Nanobody variants against an Actinomycetota biotin–[acetyl-CoA-carboxylase] ligase

Target ligase, possibly a single domain of it: MEKRMPADLLDASAISHALPGSYWRVSTISEATSTQELLRTSNPSHGDVLATEFQSAGRGRLDRSFEAERSTALLFSLFIKPRITQERWSFIPLLAGLSVVQVLNSLCESNKFFTKWPNDILINEKKISGMISEVCGDGIIVGIGINTTMSRAQLPVSSATSVLIELGIVLNRNELLAEILRQFSQNLADWESGRDFLAEYTSLSSTINREVKAIAPDGVEAIGTALGVDESGALLLSDQQIIRVGDLLHLR

Starting nanobody: QVQLQESGGGLVQAGGSLRLSCAASGSTSSIYRMGWYRQAPGKEREFVAAILVLDFTMYRDSVKGRFTISRDNAKNTVYLQMNSLKPEDTAVYYCAALLRRYVDYTKYWGQGTQVTVSS

Computed backbone of the complex, before any changes:
């Protein structure tokens, strides 16, 4: 069995050249504890992006899955100062997830990538991407990880996957990042100008119209049919239940 | 409109090499990526390799390391260098150009060129 070669190394100059006229300022580093932490403490400006070949992620959580093989995932954080009132910012993670799904479906010529509320992206019911977000000063930092070429042995759980496993394609991570930034900045500008993304989000969601269990951080559970999301990004369940935060299990 | 002309197919022994070419003409400024696909008898057409406007490349895993996609921008031509060919690489190889739309893409195809790898 031939050993799999790592993906192309991240090249900030190549990525920036692919984004002419945009406000994105991309930096790459070979290793980080966390791109989210480094970007947050760097006093970032609108459009700052930090990507890395490897995150040690600090101690404990995802350390083993990324430590085993550098360059098998696209790992980055971005900072934006949205031109919209902060009460609307809770939708931004969903908009970012939508943007990633649009890019993955386009680059892979697939119709199999979907969002899973609130922060995951799936292909064939398995997790290929996750994200986190946080308010930072007068903006928001969004951190995104996408499993590009991880092997089954490198994945932390059987419910996770990679583009390579599912589609047999070795994506170029420089192109993937450039395309995500282009698509997200376009969606962000449209959203800031009043475009309604609820229908488009729903069409690319694996969650809407399913029976789900939502688990709040305090452990309280809610079960119902996922009916949609509102303008704040909250999940609307049957029986008038509104879920703003938590983990979600698809039951059927 | 984009027109694509493939050349370079043929018969080759296992372990051998071929170089496919695809020349693009017409409204080429809107092309997002060019690539190669292949279709063996009785199988679905499958992705092989692609190159984008800034020479980012993508490969099917089974050909990475053996095949190399490249471009000559002056000639609007994309090449597929195919080395270490195996009988399972036998297929009709199609050039494709993808033009980006907001949520979708338009794809133009060439006529195809036969590659046959004998054992």
């Amino acid at each position: 069995m031939e050993k799999r070669m790592p993906a192309d190394l991240l090249d900030a100059s190549a990525i920036s050249h692919a984004l002419p006229g945009s406000y994105w300022r991309v930096s790459t580093i070979s290793e980080a504890t966390s791109t989210q932490e480094l970007l947050r403490t760097s006093n970032p400006s609108h459009g700052d992006v930090l990507a890395t070949e490897f995150q040690s992620a600090g101690r404990g959580r995802l350390d083993r899955s990324f430590e085993a093989e550098r360059s098998t995932a696209l790992l980055f954080s971005l900072f934006i100062k949205p031109r919209i009132t902060q009460e609307r910012w809770s939708f931004i993670p969903l908009l970012a997830g939508l943007s990633v799904v649009q890019v993955l479906n386009s680059l892979c010529e697939s119709n199999k990538f979907f969002t899973k509320w609130p922060n995951d992206i799936l292909i064939n019911e398995k997790k290929i991407s996750g994200m986190i977000s946080e308010v930072c000063g007068d903006g928001i930092i969004v951190g995104i990880g996408i499993n590009t070429t991880m092997s089954r042995a490198q994945l932390p759980v059987s419910s996770a996957t990679s583009v390579l496993i599912e589609l047999g394609i070795v994506l170029n991570r420089n192109e993937l990042l450039a395309e995500i930034l282009r698509q997200f900045s376009q969606n962000l500008a449209d959203w800031e100008s009043g475009r309604d993304f609820l229908a488009e989000y729903t069409s690319l969601s694996s969650t809407i119209n399913r029976e789900v269990k939502a688990i709040a951080p305090d452990g309280v559970e809610a079960i119902g049919t996922a009916l949609g999301v509102d303008e704040s990004g909250a999940l609307l369940l049957s029986d008038q239940q509104i879920i703003r935060v938590g983990d979600l299990l698809h039951l059927r | 409109q984009v027109q694509l002309q493939e050349s370079g197919g043929g018969l080759v022994q296992a372990g051998g090499s071929l170089r496919l070419s695809c020349a693009a003409s017409g409204s080429t400024s809107s092309i997002y990526r060019m690539g190669w696909y292949r279709q063996a008898p009785g199988k679905e057409r499958e992705f092989v390799a692609a190159i984008l406007v800034l020479d980012f490349t993508m490969y099917r895993d089974s050909v990475k390391g053996r095949f190399t996609i490249s471009r000559d921008n002056a000639k609007n031509t994309v090449y597929l260098q195919m080395n270490s060919l195996k009988p399972e690489d036998t297929a009709v190889y199609y050039c494709a150009a993808l033009l980006r739309r907001y949520v979708d893409y338009t794809k133009y195809w060439g006529q195809g060129t036969q590659v046959t790898v004998s054992s």

The starting nanobody lay across a patch of helices and loops. Its CDR2 covered target Ala14, His17 and Ala18 and ran along the stretch from Val170 to Glu175. Side chains from CDR1, CDR3 and the framework gathered around target Glu109, and both CDR1 and CDR3 reached target Glu179.

Structures and the effects of each swap came from computational prediction, not measurement. Each round was compared with the baseline, the best design up to that point. Residues are numbered sequentially along each chain, without an antibody numbering scheme.

Round 1 swapped binder Phe56 to Leu and Thr57 to Ser in CDR2, and Leu98 to Phe and Tyr105 to Phe in CDR3. The result was a poorer predicted binder. Phe56 had nestled among target Ala14, Ala18, Asn172, Asn174 and Glu175, Thr57 had grazed Asp8 and Asn172, and both CDR3 residues had rested against Glu109. The variant could not be placed reliably. Leucine may have filled the ring's space poorly, but no swap could be blamed individually.

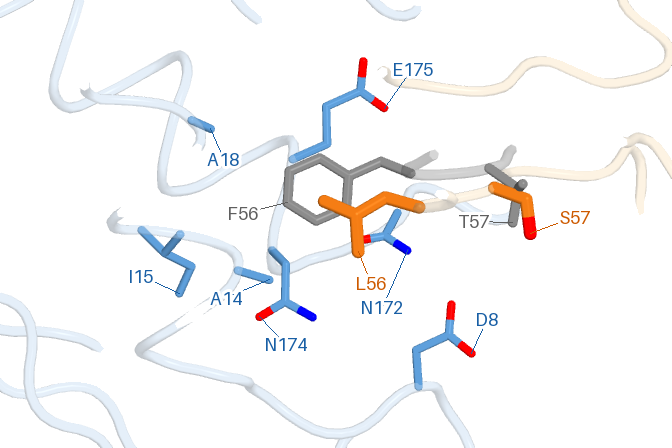
Phe56 to Leu and Thr57 to Ser, with old side chains in gray, new ones in orange and target residues, including Ala14, Ala18 and Asn172, in blue. The close-ups each come from a single predicted structure, whose polar contacts are dashed; the text goes by what most predictions agree on, which may be fewer bonds.

Round 2 changed binder Lys107 to Arg in CDR3, and the modelled interface deteriorated. The lysine had formed a salt bridge with target Glu109. Arginine kept the positive charge, so its broader tip may have fitted less well among the side chains surrounding that glutamate, although the variant's pose was too uncertain to show this.

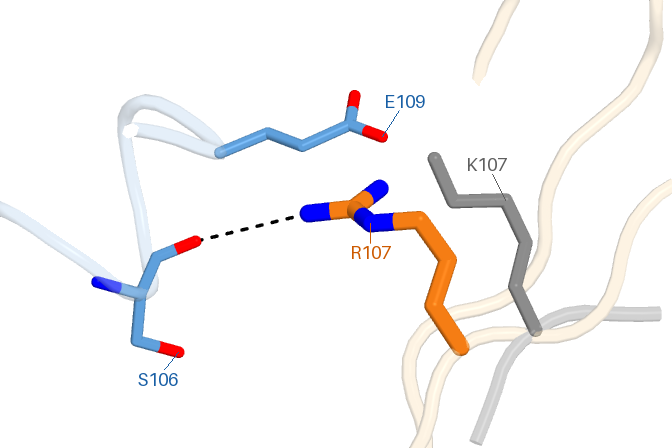
Lys107 to Arg beside target Ser106 and Glu109.

Round 3 combined binder Arg33 to Asn in CDR1, Leu54 to Arg in CDR2, and Arg100 to Asn and Tyr102 to His in CDR3. This too was a poorer predicted binder, and the starting design remained the baseline. Arg33 had paired with target Glu109 and hydrogen-bonded to the backbone of target Leu107, while Arg100 had paired with Glu179. Leu54 had covered target His17 and Ala18, and Tyr102 had reached Gln186, Asn187 and Arg195. No dependable pose emerged. Removing positive charges that faced glutamates was one plausible cause.

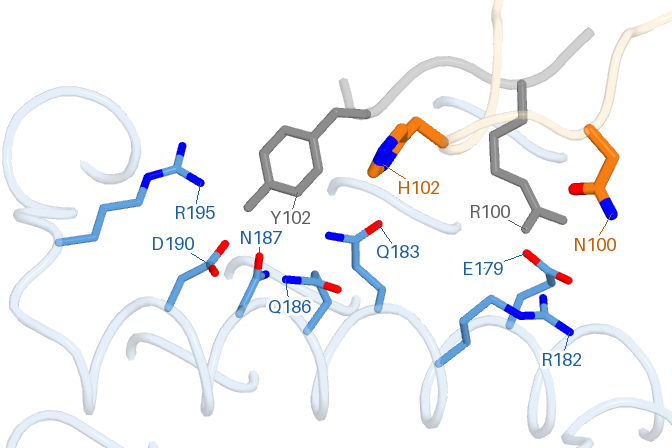
Tyr102 to His and Arg100 to Asn, with the designs superimposed, near target Glu179, Arg182, Asn187 and Arg195.

Round 4 swapped binder Leu54 to Tyr in CDR2, giving a far better predicted binder that became the baseline. Leucine had touched target His17 and Ala18, whereas tyrosine lay against Ala18 alone, so the local contacts did not explain the size of the gain. CDR3 also rearranged: binder Arg101 took over the salt bridge to target Glu179 from Arg100, Tyr102 gained a hydrogen bond to the same glutamate, and Tyr105 left target Glu109. The ring may have helped by changing how the nanobody was seated.

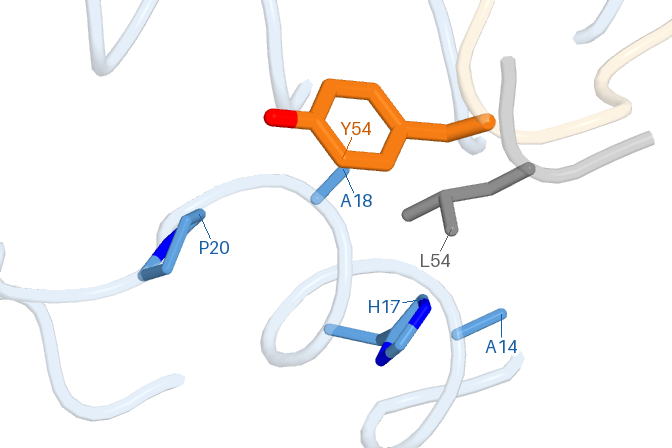
Leu54 to Tyr beside target Ala14, His17, Ala18 and Pro20.

Round 5 changed binder Leu98 to Ile in CDR3. Predicted binding was about the same, and the swap was not kept. Both isomers only brushed target Glu109, which probably left little for their different branching to affect. In the framework, binder Lys64 gained contact with target Met5, while Asp61 lost a salt bridge to target Arg4.

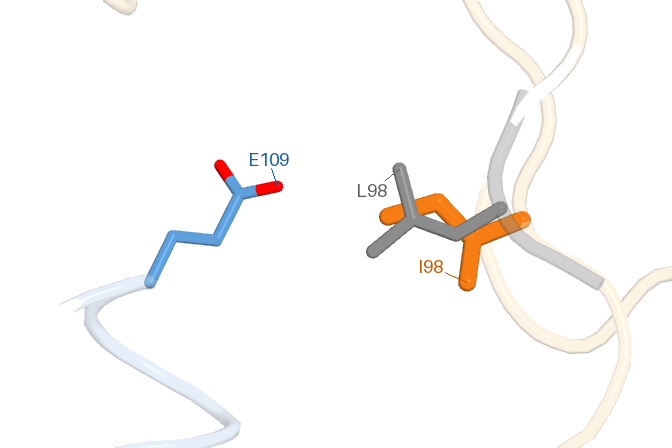
Leu98 to Ile next to target Glu109.

In round 6, binder Tyr59 to Trp in CDR2 left the modelled interface about as good as before, and the baseline stood. Either residue hydrogen-bonded to target Val170 backbone to backbone, an interaction that needs no particular ring. The pose shifted, with binder Tyr32 gaining a hydrogen bond to target Glu175, while Arg33 lost its packing against Glu109 and Asp61 its salt bridge to Arg4.

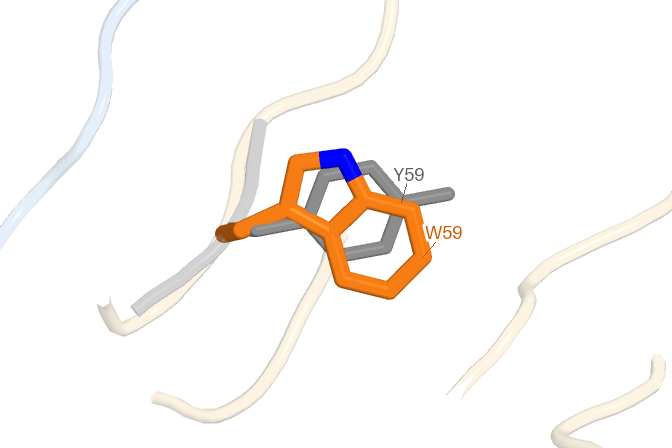
Tyr59 to Trp, with no target residue near enough to be drawn.

Round 7 paired binder Tyr54 to Met with Met58 to Ile, both in CDR2, and the modelled interface deteriorated sharply. Tyr54 had rested on target Ala18, and Met58 had lightly touched Leu107 and the loop from Val170 to Asn172. The variant had no trustworthy placement. Either losing the ring or replacing flexible methionine with a stiffer, branched side chain could have been responsible.

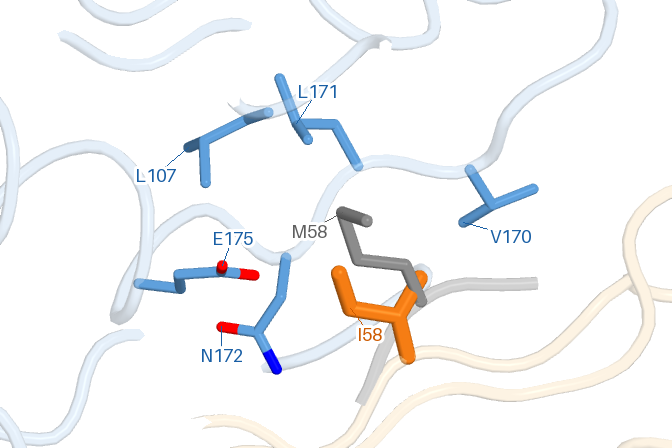
Met58 to Ile among target Leu107, Val170, Leu171, Asn172 and Glu175.

Round 8 swapped binder Tyr54 to Asp alone and produced a far poorer predicted binder. Its pose was unresolved, so only the old contact with target Ala18 was available as a guide. A short, charged side chain is ill suited to covering an alanine methyl group, and nearby target Glu175 may also have repelled it.

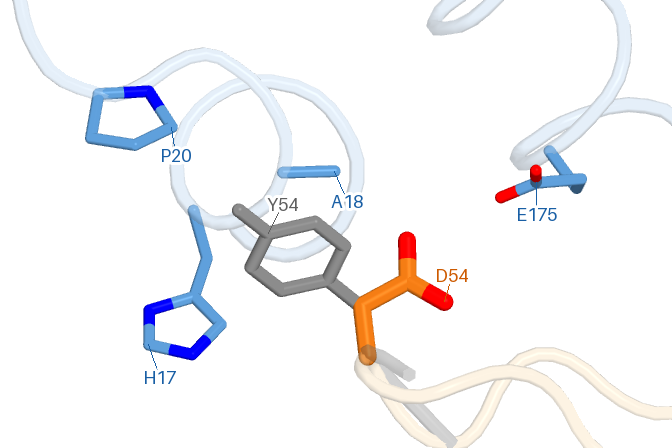
Tyr54 to Asp, with the designs superimposed, near target His17, Ala18, Pro20 and Glu175.

Round 9 combined binder Tyr59 to Trp in CDR2 with Tyr102 to Gly in CDR3. The modelled interface improved, and both swaps entered the baseline. Trp59 kept the backbone bond to target Val170. Tyr102 had leaned on target Val103 and Ser106 and hydrogen-bonded to Glu179 and Arg182, whereas glycine made no lasting contact. The salt bridge to target Glu179 passed from binder Arg101 back to Arg100. Since Trp59 alone had been neutral, the gain probably came from glycine or from the pairing. Lost contacts could not explain it, but a more flexible CDR3 may have settled more comfortably.

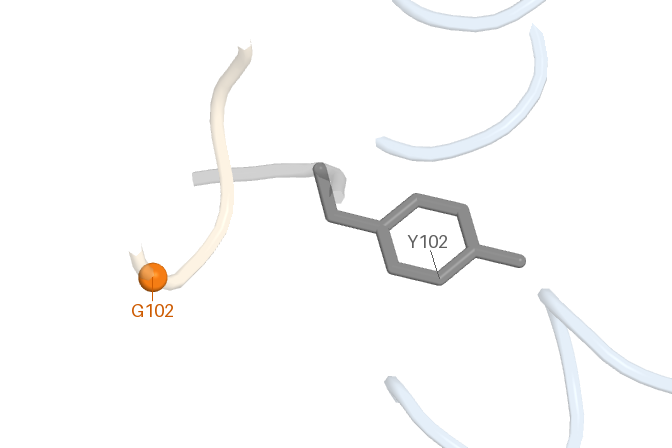
Tyr102 to Gly, with the designs superimposed and no target residue near enough to be drawn.

Round 10 changed binder Tyr54 to Glu, Phe56 to Leu and Thr57 to Asn in CDR2, along with Leu98 to Tyr in CDR3. The variant was a poorer predicted binder and was dropped. Glu54 gave up tyrosine's contacts with target His17 and Ala18, and Leu56 held Asn174 and Glu175 but lost Ala14, Ala18 and Asn172. Asn57 gained a backbone hydrogen bond with target Asn172, and Tyr98 hydrogen-bonded to Glu109, although binder Arg33 lost its salt bridge there. The new bonds apparently did not make up for these losses.

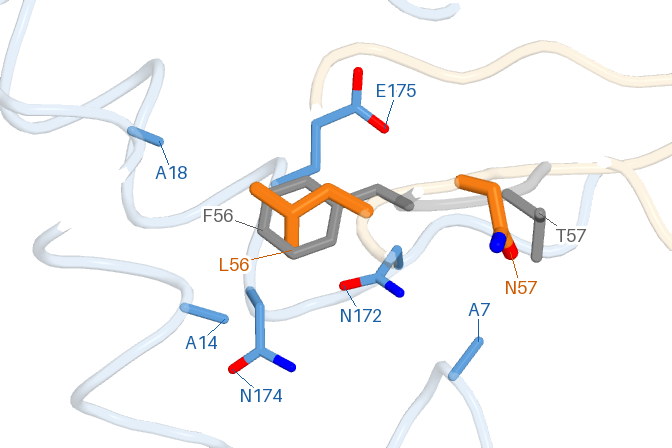
Phe56 to Leu and Thr57 to Asn near target Ala14, Ala18, Asn172, Asn174 and Glu175.

Round 11 brought together binder Ile51 to Leu, Tyr54 to Asn and Thr57 to Ile in CDR2, and Arg100 to Lys in CDR3. They made a better predicted binder, and all were carried forward. Position 51 had no consistent target contact before or after. Asn54 traded packing on target His17 and Ala18 for a hydrogen bond to Glu175, which an amide can donate and a charged aspartate cannot. Ile57 found a hydrophobic partner in target Met5, and Lys100 preserved the salt bridge to Glu179, still near the like charge of Arg182. Elsewhere, binder Val103 settled against target Gln102 and Ser106, while binder Phe47 left Ile169. The credit could not be divided among the swaps.

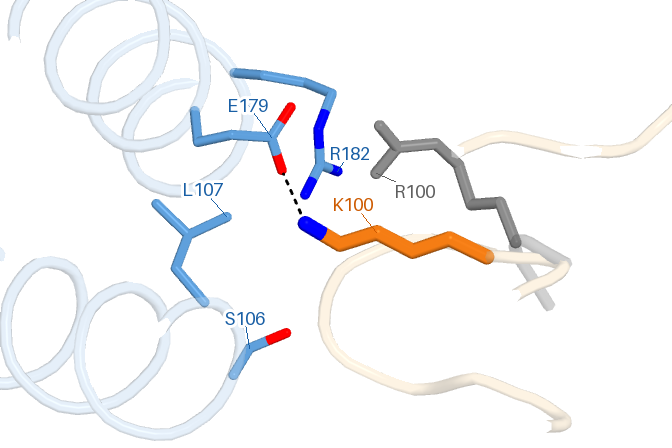
Arg100 to Lys with target Ser106, Leu107, Glu179 and Arg182.

With binder Leu52 to Asn in CDR2, round 12 improved the modelled interface and set a new baseline. Leucine had merely pressed against target Glu175, whereas asparagine hydrogen-bonded to it, probably a better match for a carboxylate at an interface. Binder Phe56 also gained packing against target Ala18, as did binder Leu98 and Lys107 against Glu109.

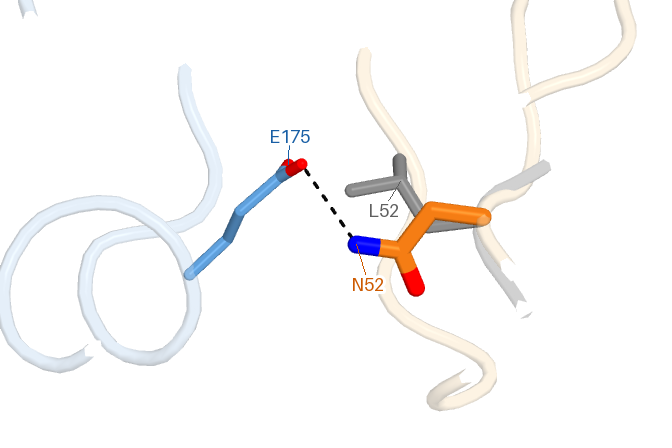
Leu52 to Asn beside target Glu175.

Round 13 swapped binder Tyr32 to His in CDR1 and Asn52 to Gln in CDR2. The modelled interface deteriorated, and neither was kept. The shorter histidine lost tyrosine's hydrogen bond to target Glu175 and only skimmed Glu175 and Glu179. Gln52 still bonded to that target Glu175 and added packing, while binder Lys107 stopped packing against target Glu109. The missing tyrosine bond was a likely cause, though the longer glutamine could not be ruled out.

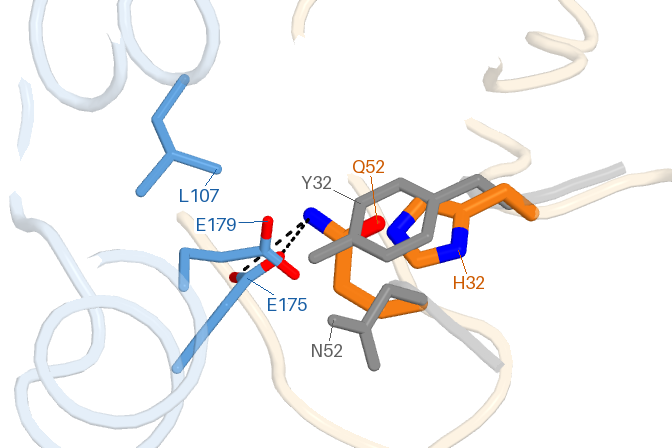
Tyr32 to His and Asn52 to Gln near target Leu107, Glu175 and Glu179.

Round 14 changed binder Tyr105 to Leu in CDR3, and predicted binding was essentially unchanged, so the baseline kept tyrosine. The ring had contacted target Ser106 and Glu109, while leucine reached only Ser106, and binder Lys107 again lost its packing against Glu109. Some of the packing around this glutamate therefore seemed dispensable.

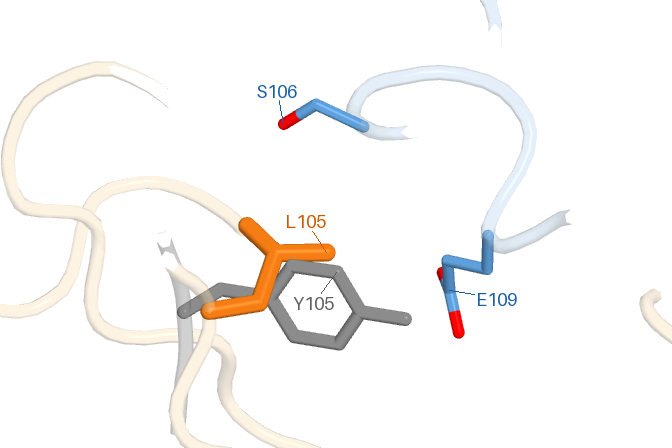
Tyr105 to Leu beside target Ser106 and Glu109.

The best design overall came from round 12: QVQLQESGGGLVQAGGSLRLSCAASGSTSSIYRMGWYRQAPGKEREFVAALNVNDFIMWRDSVKGRFTISRDNAKNTVYLQMNSLKPEDTAVYYCAALLKRGVDYTKYWGQGTQVTVSS

It was a far better predicted binder than the start, from which it differed by Leu51, Asn52, Asn54, Ile57, Trp59, Lys100 and Gly102. In its confidently modelled interface, binder Asn54 rested on target Ala18, and the framework also met the target's N-terminal residues, including a salt bridge from binder Arg19 to target Glu2.

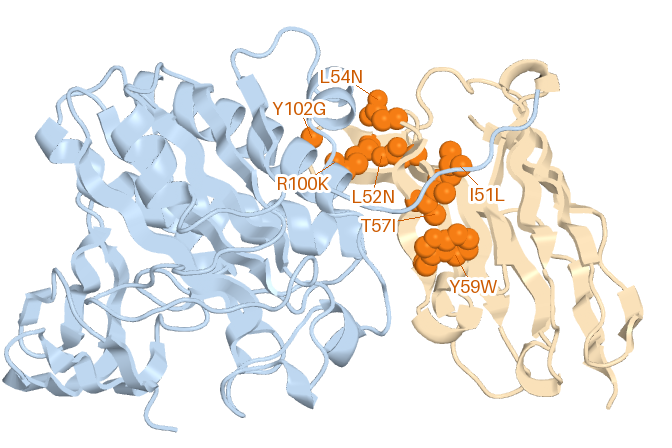
The whole final complex, with the target in pale blue, the binder in pale orange and side chains that differ from the start as orange spheres.

The predictions favored a binder that gave the target's glutamates suitable partners: binder Arg33, Tyr37 and Lys107 for Glu109, the hydrogen-bond donors Tyr32 and Asn52 for Glu175, and a positive CDR3 side chain such as Lys100 for Glu179. The best model also placed binder Phe56 over target Ala14 and Ala18, Ile57 against Met5, and the backbone of position 59 alongside Val170. At binder position 54, tyrosine was strongly favored over leucine, and neutral asparagine did well alongside other swaps. Position 102 needed no large side chain, and Ile98, Trp59 and Leu105 were each tolerated. The predictions argued against an acid at binder position 54 and arginine at 107 and, less certainly because the swaps came in groups, against shrinking Phe56 or Tyr32 or removing the positive charges at 33 and 100.